# Replacements in an antibody against an acyl carrier protein

The target is an acyl carrier protein from Sphingobacteriaceae, and the binder is an antibody Fv.

Target: MELDQFVEKFAAQFEDTEMGNIHKDVNFKLLDTWDSLTAFSIQMMIEDDYNVKILPQDFKSVGTVEELFALVESKIV

Starting binder: VH: QVQLQESGGGLVQPRGSLKLSCAASGFTFSDYDMNWVRQAPGKGLEWVARILRTSINSATYYADSVRDRFTISRDDSQSMLYLQMNNLKTEDTGIYYCVRDSKNIPFDYWGQGTTLTVSS VL: DIQLTQSPSSLAVSAGEKVTMNCKSSQNLFLKFFGKNALAWYRQKPGQSPKLLIYWASNRYSGVPDRFTGSGSGTDFTLTISSVQAEDLAVYYCKQGIGSPTFGGGTKLEIK

Modelled complex:
Amino acid sequence: MELDQFVEKFAAQFEDTEMGNIHKDVNFKLLDTWDSLTAFSIQMMIEDDYNVKILPQDFKSVGTVEELFALVESKIV
Amino acid sequence: QVQLQESGGGLVQPRGSLKLSCAASGFTFSDYDMNWVRQAPGKGLEWVARILRTSINSATYYADSVRDRFTISRDDSQSMLYLQMNNLKTEDTGIYYCVRDSKNIPFDYWGQGTTLTVSS
Amino acid sequence: DIQLTQSPSSLAVSAGEKVTMNCKSSQNLFLKFFGKNALAWYRQKPGQSPKLLIYWASNRYSGVPDRFTGSGSGTDFTLTISSVQAEDLAVYYCKQGIGSPTFGGGTKLEIK
Repeated sequence: MELDQFVEKFAAQFEDTEMGNIHKDVNFKLLDTWDSLTAFSIQMMIEDDYNVKILPQDFKSVGTVEELFALVESKIV
Repeated sequence: QVQLQESGGGLVQPRGSLKLSCAASGFTFSDYDMNWVRQAPGKGLEWVARILRTSINSATYYADSVRDRFTISRDDSQSMLYLQMNNLKTEDTGIYYCVRDSKNIPFDYWGQGTTLTVSS
Repeated sequence: DIQLTQSPSSLAVSAGEKVTMNCKSSQNLFLKFFGKNALAWYRQKPGQSPKLLIYWASNRYSGVPDRFTGSGSGTDFTLTISSVQAEDLAVYYCKQGIGSPTFGGGTKLEIK
């Protein structure tokens, strides 16, 4: 599924010890490992792999990994 | 049947304000992203604004030409889309269309349009 | 912004003839992850709002006759009407759907 692939790509931006804790319904902004470096890494993955630009306010508008993917999909009109 | 009915157009002086409405029916409004698209007299189409569905917090996006002057909003309980237009300019004159995005089929349904004229 | 250039700007043909119109994008519209081109075609009959014909470059929208065919990929796209009918009198617009959507200038089709 496209969502499952996105979750894998999202989780890959974190260290191996954290990857298994990252699922579609996890609120990523509440992870101990969420910081500006991780946010930048996610932004670059989305821009490189999905061809959409993610703005700082976009991260504010969603909480879960699944919601972030829904926002990425909504930027392709 | 999907229906989108725009209203609220009219004649307004420059620097004036006007609010457009779009009444939606025939689908679960809260599940859909919505847009305004305009068309100047005798001209082509210009996307104006988009508001995402409530499940992703109704995020909003604007064309550069209207940013900071126009505000898109939605009321899911009444299935209404709005466009508040402030500091209007003559180049804002045109027909304004309410436009729906379906998942996988963007801009799939357009309303009839409502006409805004900005003139001295 | 991504610019779309449509050609020709207008044309007139007899009913039953084949029509081809083009849309050229300033940037690649192919989305690798989705395997699709973010390009759509709309028909606007006189006095009416636009109606979707083709999405993802080549998929016909529900109720659209099979005489309408979308093709192309990347930066070059084509709408073909295999046998034009009187009701096809309209302006045809392409639209790109990456980020801030933009429309082409339109192709006006007249039927003799």

The site includes the helical stretch from Glu67 to Lys75 and the Ile76–Val77 tail, flanked by Glu2, Tyr50 and Asn51 on one side and Asp58 and Ser61 on the other. Nothing here is measured: every structure and outcome is computed.

Binder residues are marked HC (heavy chain) or LC (light chain) and numbered sequentially along each chain; unmarked residues belong to the target. Each mutant is compared with the parent sequence, the best design so far.

## HC R53H

HC Arg53, in CDR-H2, hydrogen-bonds to Ser74. Is this mutant a stronger binder, a weaker binder or unchanged?

Prediction: Much weaker. Histidine only grazes Ser74, probably lacking arginine's reach, and HC Phe107 loses its packing on Val77.

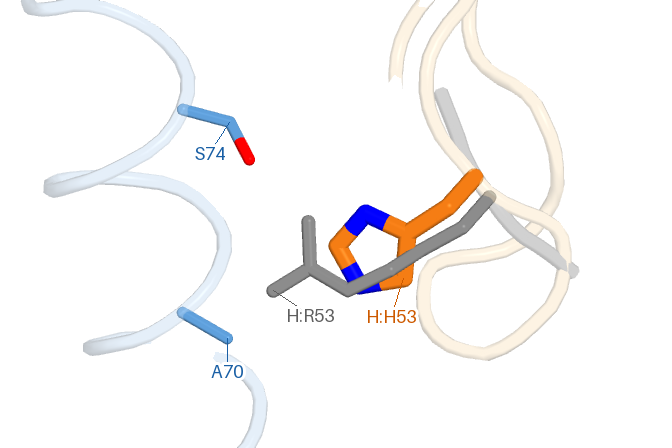
HC R53H near Ala70 and Ser74, with the old side chain gray, the new one orange and target residues blue. Each close-up shows one of several predicted models, with close polar atoms joined by dashes; a bond that most other predictions lack is treated as absent in the text.

## HC D101F

HC Asp101, in CDR-H3, brushes Val77. Is the mutant a poorer binder than the parent sequence?

Prediction: Yes, poorer. Phenylalanine packs on Ile76 and Val77, but HC Phe107 loses Val77. The added ring may crowd the tail.

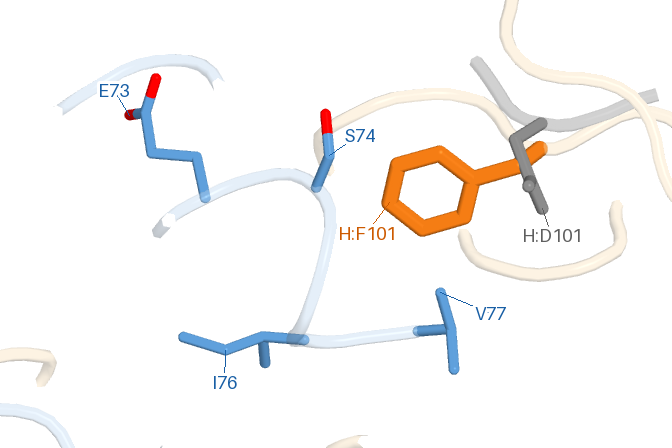
HC D101F near Ile76 and Val77.

## HC N57Y

HC Asn57, in CDR-H2, rests on Ser61 and hydrogen-bonds to its backbone. Does tyrosine reduce affinity?

Prediction: No, affinity seems to increase. Tyrosine packs on Ser61, Val62 and Glu67 and hydrogen-bonds to Glu67. Its broad ring and polar tip apparently outweigh losing the old bond and the HC Phe107 contact with Val77. This mutant becomes the parent sequence.

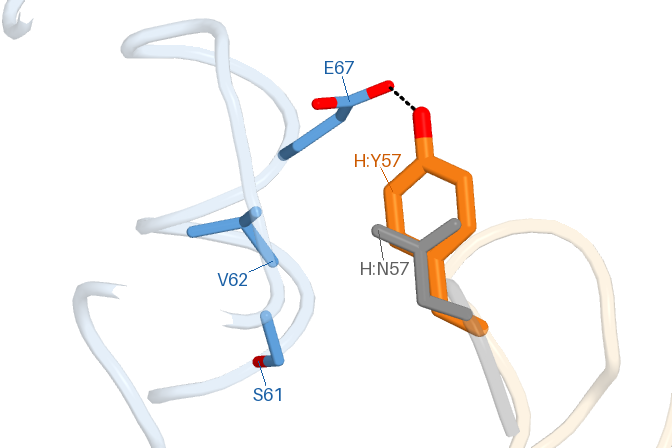
HC N57Y near Ser61, Val62 and Glu67.

## HC R53P, HC Y57F, LC F30P and LC L31A

HC Arg53 bonds to Ser74 and HC Tyr57 to Glu67. In CDR-L1, LC Phe30 grazes Asn51, while LC Leu31 packs on Asn51 and Ile76. Is binding stronger, weaker or unchanged?

Prediction: Much weaker, with no reliable binding pose. Lost hydrogen bonding, reduced packing or loop distortion by proline could each contribute.

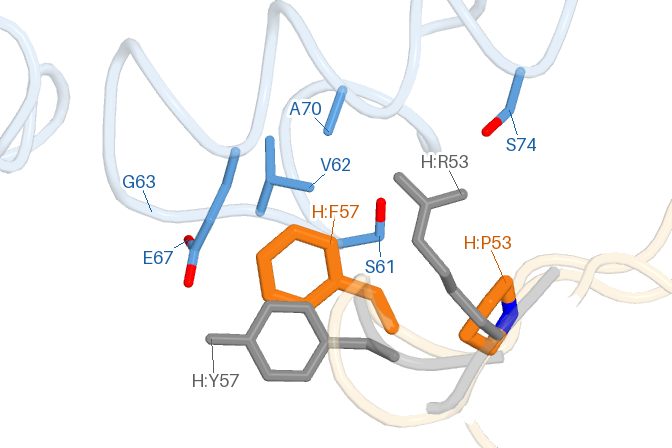
HC Y57F and HC R53P, overlaid on the earlier pose near Ser61, Glu67 and Ser74.

## HC R50Y, HC S55Y, HC K103R and LC F33P

HC Arg50 packs on Val77, HC Ser55 skims Glu67, and HC Lys103 skims Glu73. LC Phe33 lies against Glu2, Gln5, Lys9, Tyr50 and Phe69. Do these replacements make a poorer binder?

Prediction: Yes, far poorer, and the model cannot place it with confidence. Losing the well-packed LC Phe33 ring is one possible cause, but it is not tested alone.

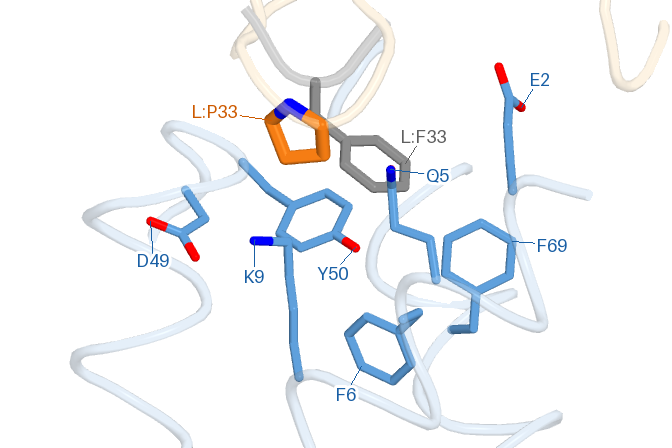
LC F33P near Glu2, Tyr50 and Phe69.

## HC Y57M

HC Tyr57 spans Ser61, Val62 and Glu67, bonding to the last. Does methionine lower affinity?

Prediction: Yes, it seems to fall sharply. Methionine keeps only Ser61, although HC Ile56 picks up Val62. A flexible chain without a hydrogen-bond donor is probably a poor substitute for the phenol ring.

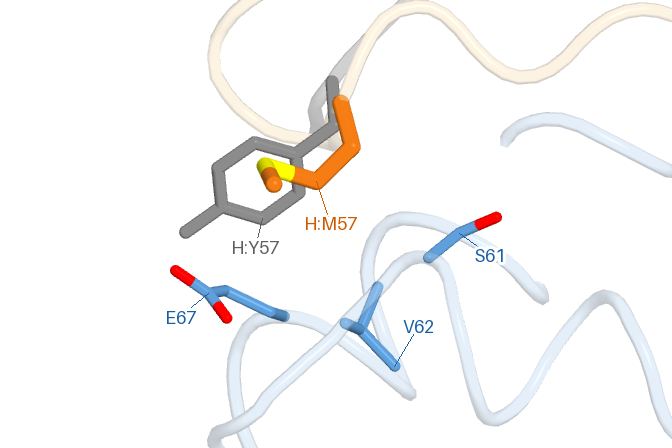
HC Y57M near Ser61, Val62 and Glu67.

## HC S55R, HC Y57W, HC K103T and LC F33V

HC Ser55 and HC Lys103 lightly touch Glu67 and Glu73, respectively. HC Tyr57 bonds to Glu67, and LC Phe33 covers the patch around Tyr50. Is the mutant stronger, weaker or unchanged?

Prediction: Much weaker. No dependable pose emerges. Two well-engaged aromatics change together, which may explain the loss, though no single replacement can be blamed.

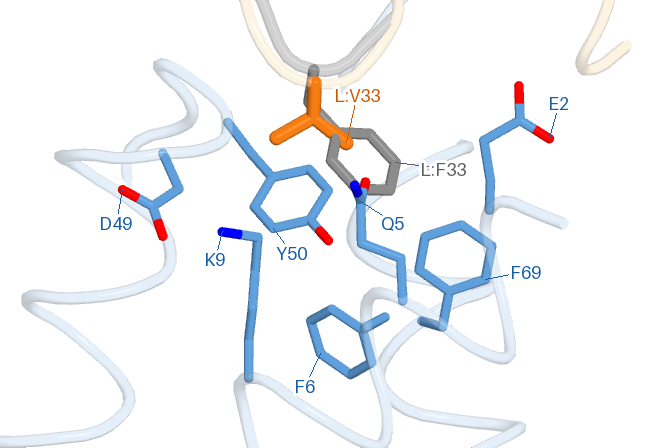
LC F33V near Glu2, Tyr50 and Phe69.

## LC L31I

LC Leu31 packs on Asn51 and Ile76. Does its isomer make a poorer binder?

Prediction: No, a better one. Isoleucine keeps that packing and adds Tyr50. Backbone hydrogen bonds appear from LC Asn28 and LC Phe30 to Asn51, and between LC Lys32 and Asp49, while LC Phe33 leaves Phe69. Branching nearer the backbone may settle CDR-L1 against the target. This becomes the parent sequence.

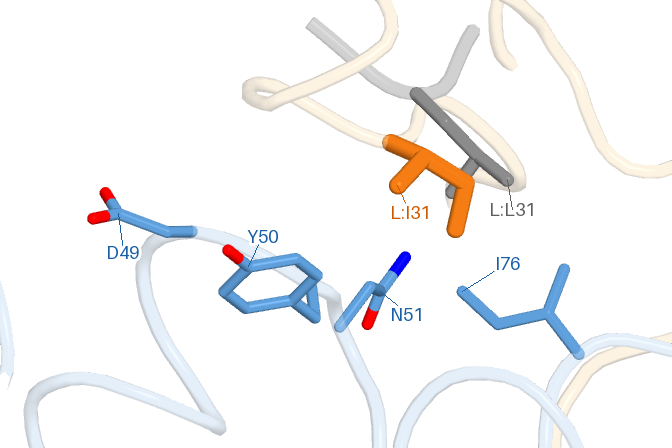
LC L31I near Tyr50, Asn51 and Ile76.

## HC D101N, HC K103L, LC F33W and LC F34K

HC Asp101 grazes Val77, and HC Lys103 grazes Glu73. LC Phe33 packs on Glu2, Gln5, Lys9 and Tyr50, with a backbone bond to Asp49. LC Phe34 contacts Glu2, Tyr50 and Ile76. Does this combination reduce affinity?

Prediction: No, affinity seems to rise. LC Trp33 packs on Glu2, Tyr50, Phe69 and Glu73 and hydrogen-bonds to the Tyr50 backbone. LC Lys34 forms a salt bridge with Glu2, HC Leu103 packs on Glu73, and HC Asn101 still only grazes Val77. The LC Lys32 backbone also bonds to Asn51.

These gains apparently outweigh the loss of hydrogen bonds to Ser74 from HC Asp33, HC Arg50 and HC Arg53, although the credit cannot be divided. The whole set enters the parent sequence.

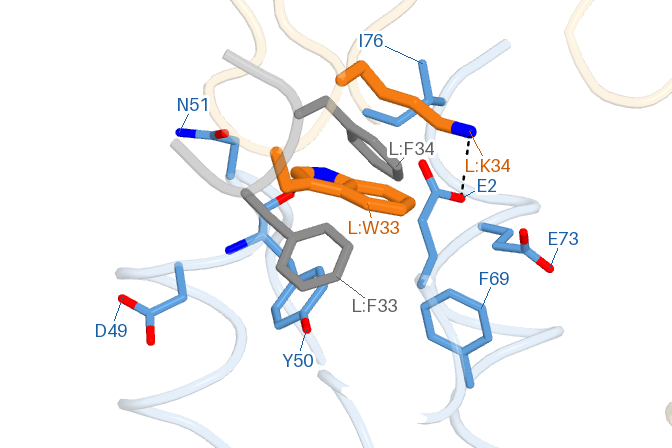
LC F33W and LC F34K near Glu2, Tyr50, Phe69 and Glu73.

## HC D33Y, HC R53M, HC N101I and LC I98E

The old contacts are all light: HC Asp33 with Ser74, HC Arg53 with Ala70 and Ser74, HC Asn101 with Val77, and LC Ile98 with Asn51 and Lys75. Is binding stronger, weaker or unchanged?

Prediction: Much weaker, without a trustworthy pose. Such marginal contacts do not explain a loss this large.

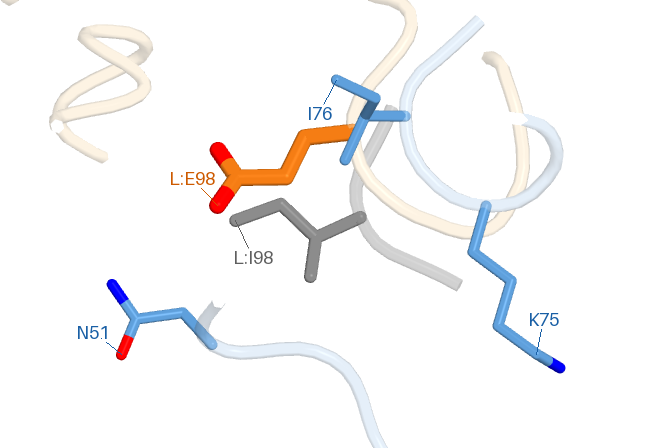
LC I98E near Asn51, Lys75 and Ile76.

## LC G97E

LC Gly97, in CDR-L3, forms a backbone-to-backbone hydrogen bond with Val77. Is the glutamate mutant a poorer binder?

Prediction: Yes, far poorer, and its placement is uncertain. Glutamate may crowd the tail and be repelled by the carboxylate that ends the modelled target chain.

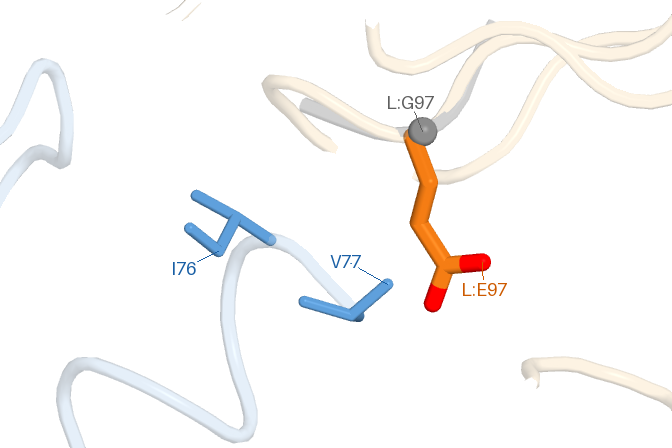
LC G97E near Ile76 and Val77.

## HC F107Y

HC Phe107, in CDR-H3, now sits at the fringe of Val77. Does adding a hydroxyl reduce affinity?

Prediction: No, affinity seems steady. Tyrosine makes no lasting target contact, and there was probably little to lose. The parent sequence keeps phenylalanine.

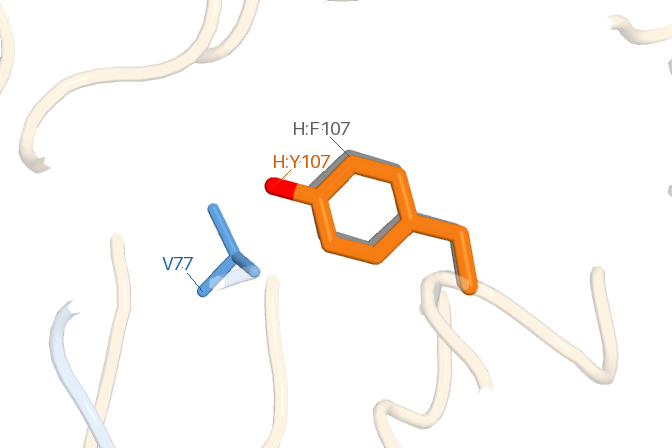
HC F107Y near Val77.

## LC G97I

LC Gly97 holds Val77 through its backbone. Does isoleucine make binding stronger, weaker or no different?

Prediction: Weaker. The bond survives, isoleucine packs on Ile76 and Val77, and HC Asn101 packs on Val77. However, LC Ile31 loses Ile76, LC Lys32 loses its bond to Asn51, and LC Trp33 loses Glu73. Bulk here seems to unseat CDR-L1.

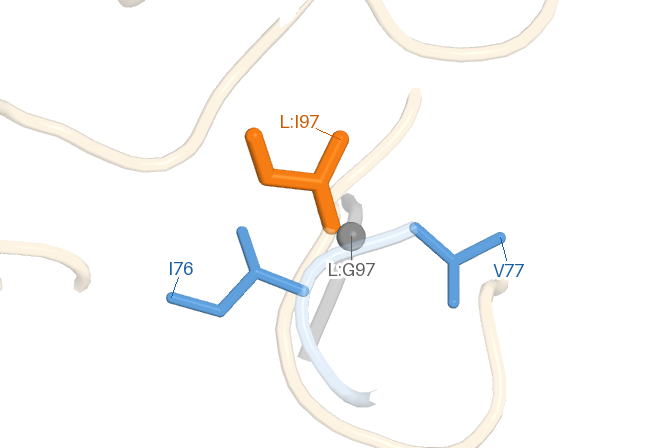
LC G97I near Ile76 and Val77.

## HC Y57I

HC Tyr57 now packs on Val62 and Glu67 and bonds to Glu67. Does isoleucine give a poorer binder?

Prediction: Yes, poorer. It packs on Val62, Glu67 and Leu71 but cannot supply the hydrogen bond. As with methionine, hydrophobic contact alone appears insufficient.

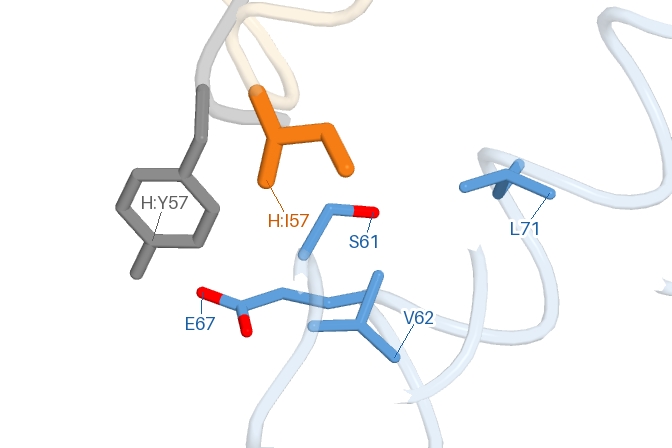
HC Y57I near Val62, Glu67 and Leu71.

## HC I56W

HC Ile56, in CDR-H2, lies against Glu67 and Ala70. Does tryptophan reduce affinity?

Prediction: Yes, it seems to drop steeply, and no convincing pose is found. The indole is probably too large to fit against this helix.

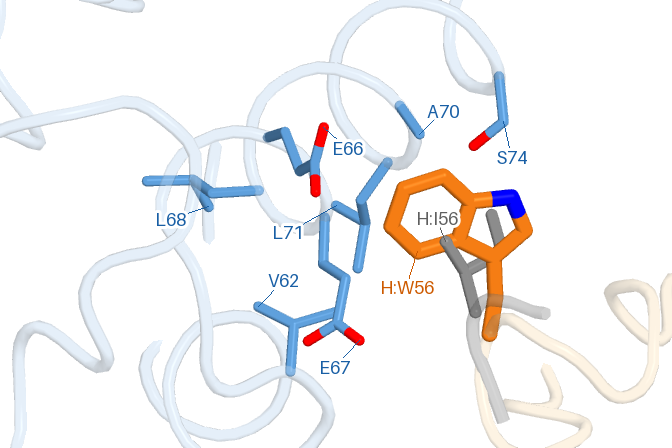
HC I56W, overlaid on the earlier pose near Glu67, Ala70 and Leu71.

## HC I56L, HC Y57T, HC F107Y and LC I98Q

HC Ile56 packs on Glu67 and Ala70, and HC Tyr57 engages Val62 and Glu67. HC Phe107 skims Val77, while LC Ile98 skims Asn51 and Lys75. Is the mutant stronger, weaker or unchanged?

Prediction: Weaker. HC Leu56 adds Leu71, but HC Thr57 packs only on Ser61. HC Tyr107 has no stable contact, and LC Gln98 just brushes Asn51. The earlier single mutants make the loss of HC Tyr57 a plausible cause, though it is not isolated here.

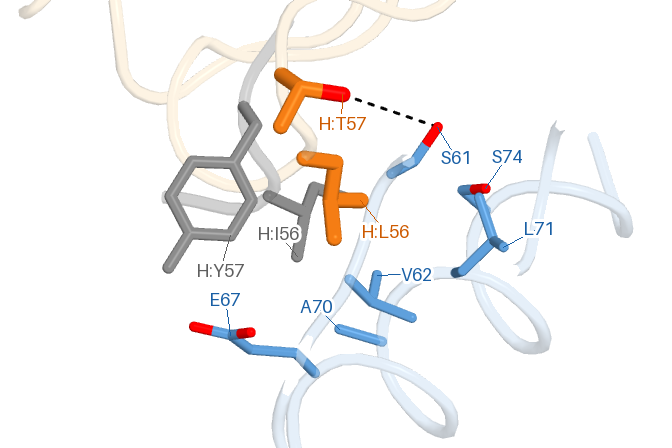
HC I56L and HC Y57T near Ser61, Glu67, Ala70 and Leu71.

## HC L52T

HC Leu52, in CDR-H2, packs on Ser74. Does threonine make a poorer binder?

Prediction: Yes, far poorer. Threonine has no steady hold on the target, and HC Tyr57 abandons Glu67 for Ala70 and Leu71, bonding to the Ala70 backbone. Leucine may act as a spacer that keeps the loop in register.

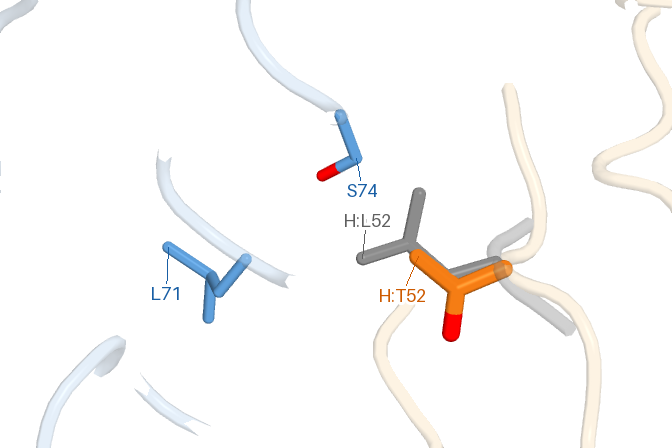
HC L52T near Leu71 and Ser74.

## LC G99K

LC Gly99, in CDR-L3, makes a backbone-to-backbone hydrogen bond with Lys75. Does lysine lower affinity?

Prediction: Yes, it seems to decrease. That bond disappears, as does the one from LC Lys32 to Asn51. New packing of HC Tyr61 on Lys75 and LC Trp33 on Ile76 does not compensate. The loop may need glycine's backbone freedom.

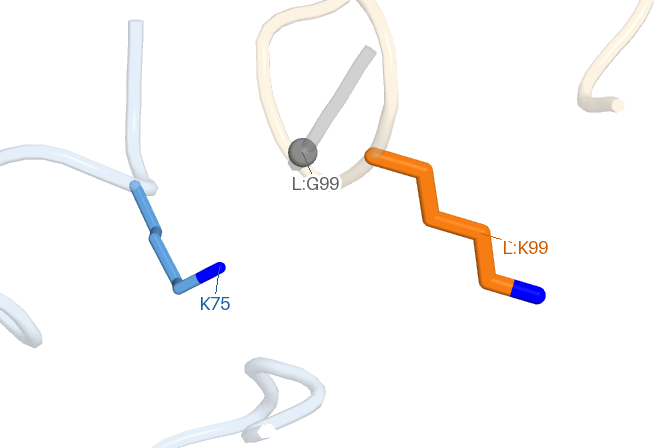
LC G99K near Lys75.

## The resulting design

The best design carries HC N57Y, HC D101N, HC K103L, LC L31I, LC F33W and LC F34K. It is predicted to bind far better than the starting antibody, with a confidently modelled interface.

Final binder: VH: QVQLQESGGGLVQPRGSLKLSCAASGFTFSDYDMNWVRQAPGKGLEWVARILRTSIYSATYYADSVRDRFTISRDDSQSMLYLQMNNLKTEDTGIYYCVRNSLNIPFDYWGQGTTLTVSS VL: DIQLTQSPSSLAVSAGEKVTMNCKSSQNLFIKWKGKNALAWYRQKPGQSPKLLIYWASNRYSGVPDRFTGSGSGTDFTLTISSVQAEDLAVYYCKQGIGSPTFGGGTKLEIK

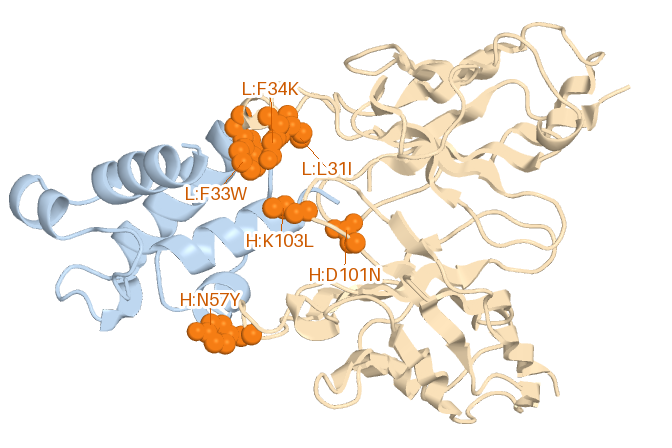
The final complex, with the target pale blue, the binder pale orange and side chains that differ from the start as orange spheres.

## What this target wants

Along the helix, the predictions favor a ring with a hydrogen-bond donor, HC Tyr57, against Val62 and Glu67. Medium-sized aliphatic residues suit its neighbors: HC Ile56 on Glu67 and Ala70, and HC Leu52 on Ser74. HC Tyr61 adds a bond to Asp58.

Around Tyr50 and Asn51, they favor the branched LC Ile31. A large aromatic at LC 33, a positive charge at LC 34 facing Glu2, and leucine at HC 103 against Glu73 are supported only as a group, together with HC Asn101.

At the tail, they favor LC Gly97 and LC Gly99, whose backbones bond to Val77 and Lys75. LC Lys95 also bonds to Val77, while HC Pro106, LC Pro101 and LC Trp56 supply packing.

The predictions argue against replacing those glycines, putting bulky rings at HC 56 or HC 101, shortening HC Leu52, or trading HC Tyr57 for a purely hydrophobic chain. Extra packing at one position is a poor bargain when it displaces contacts nearby.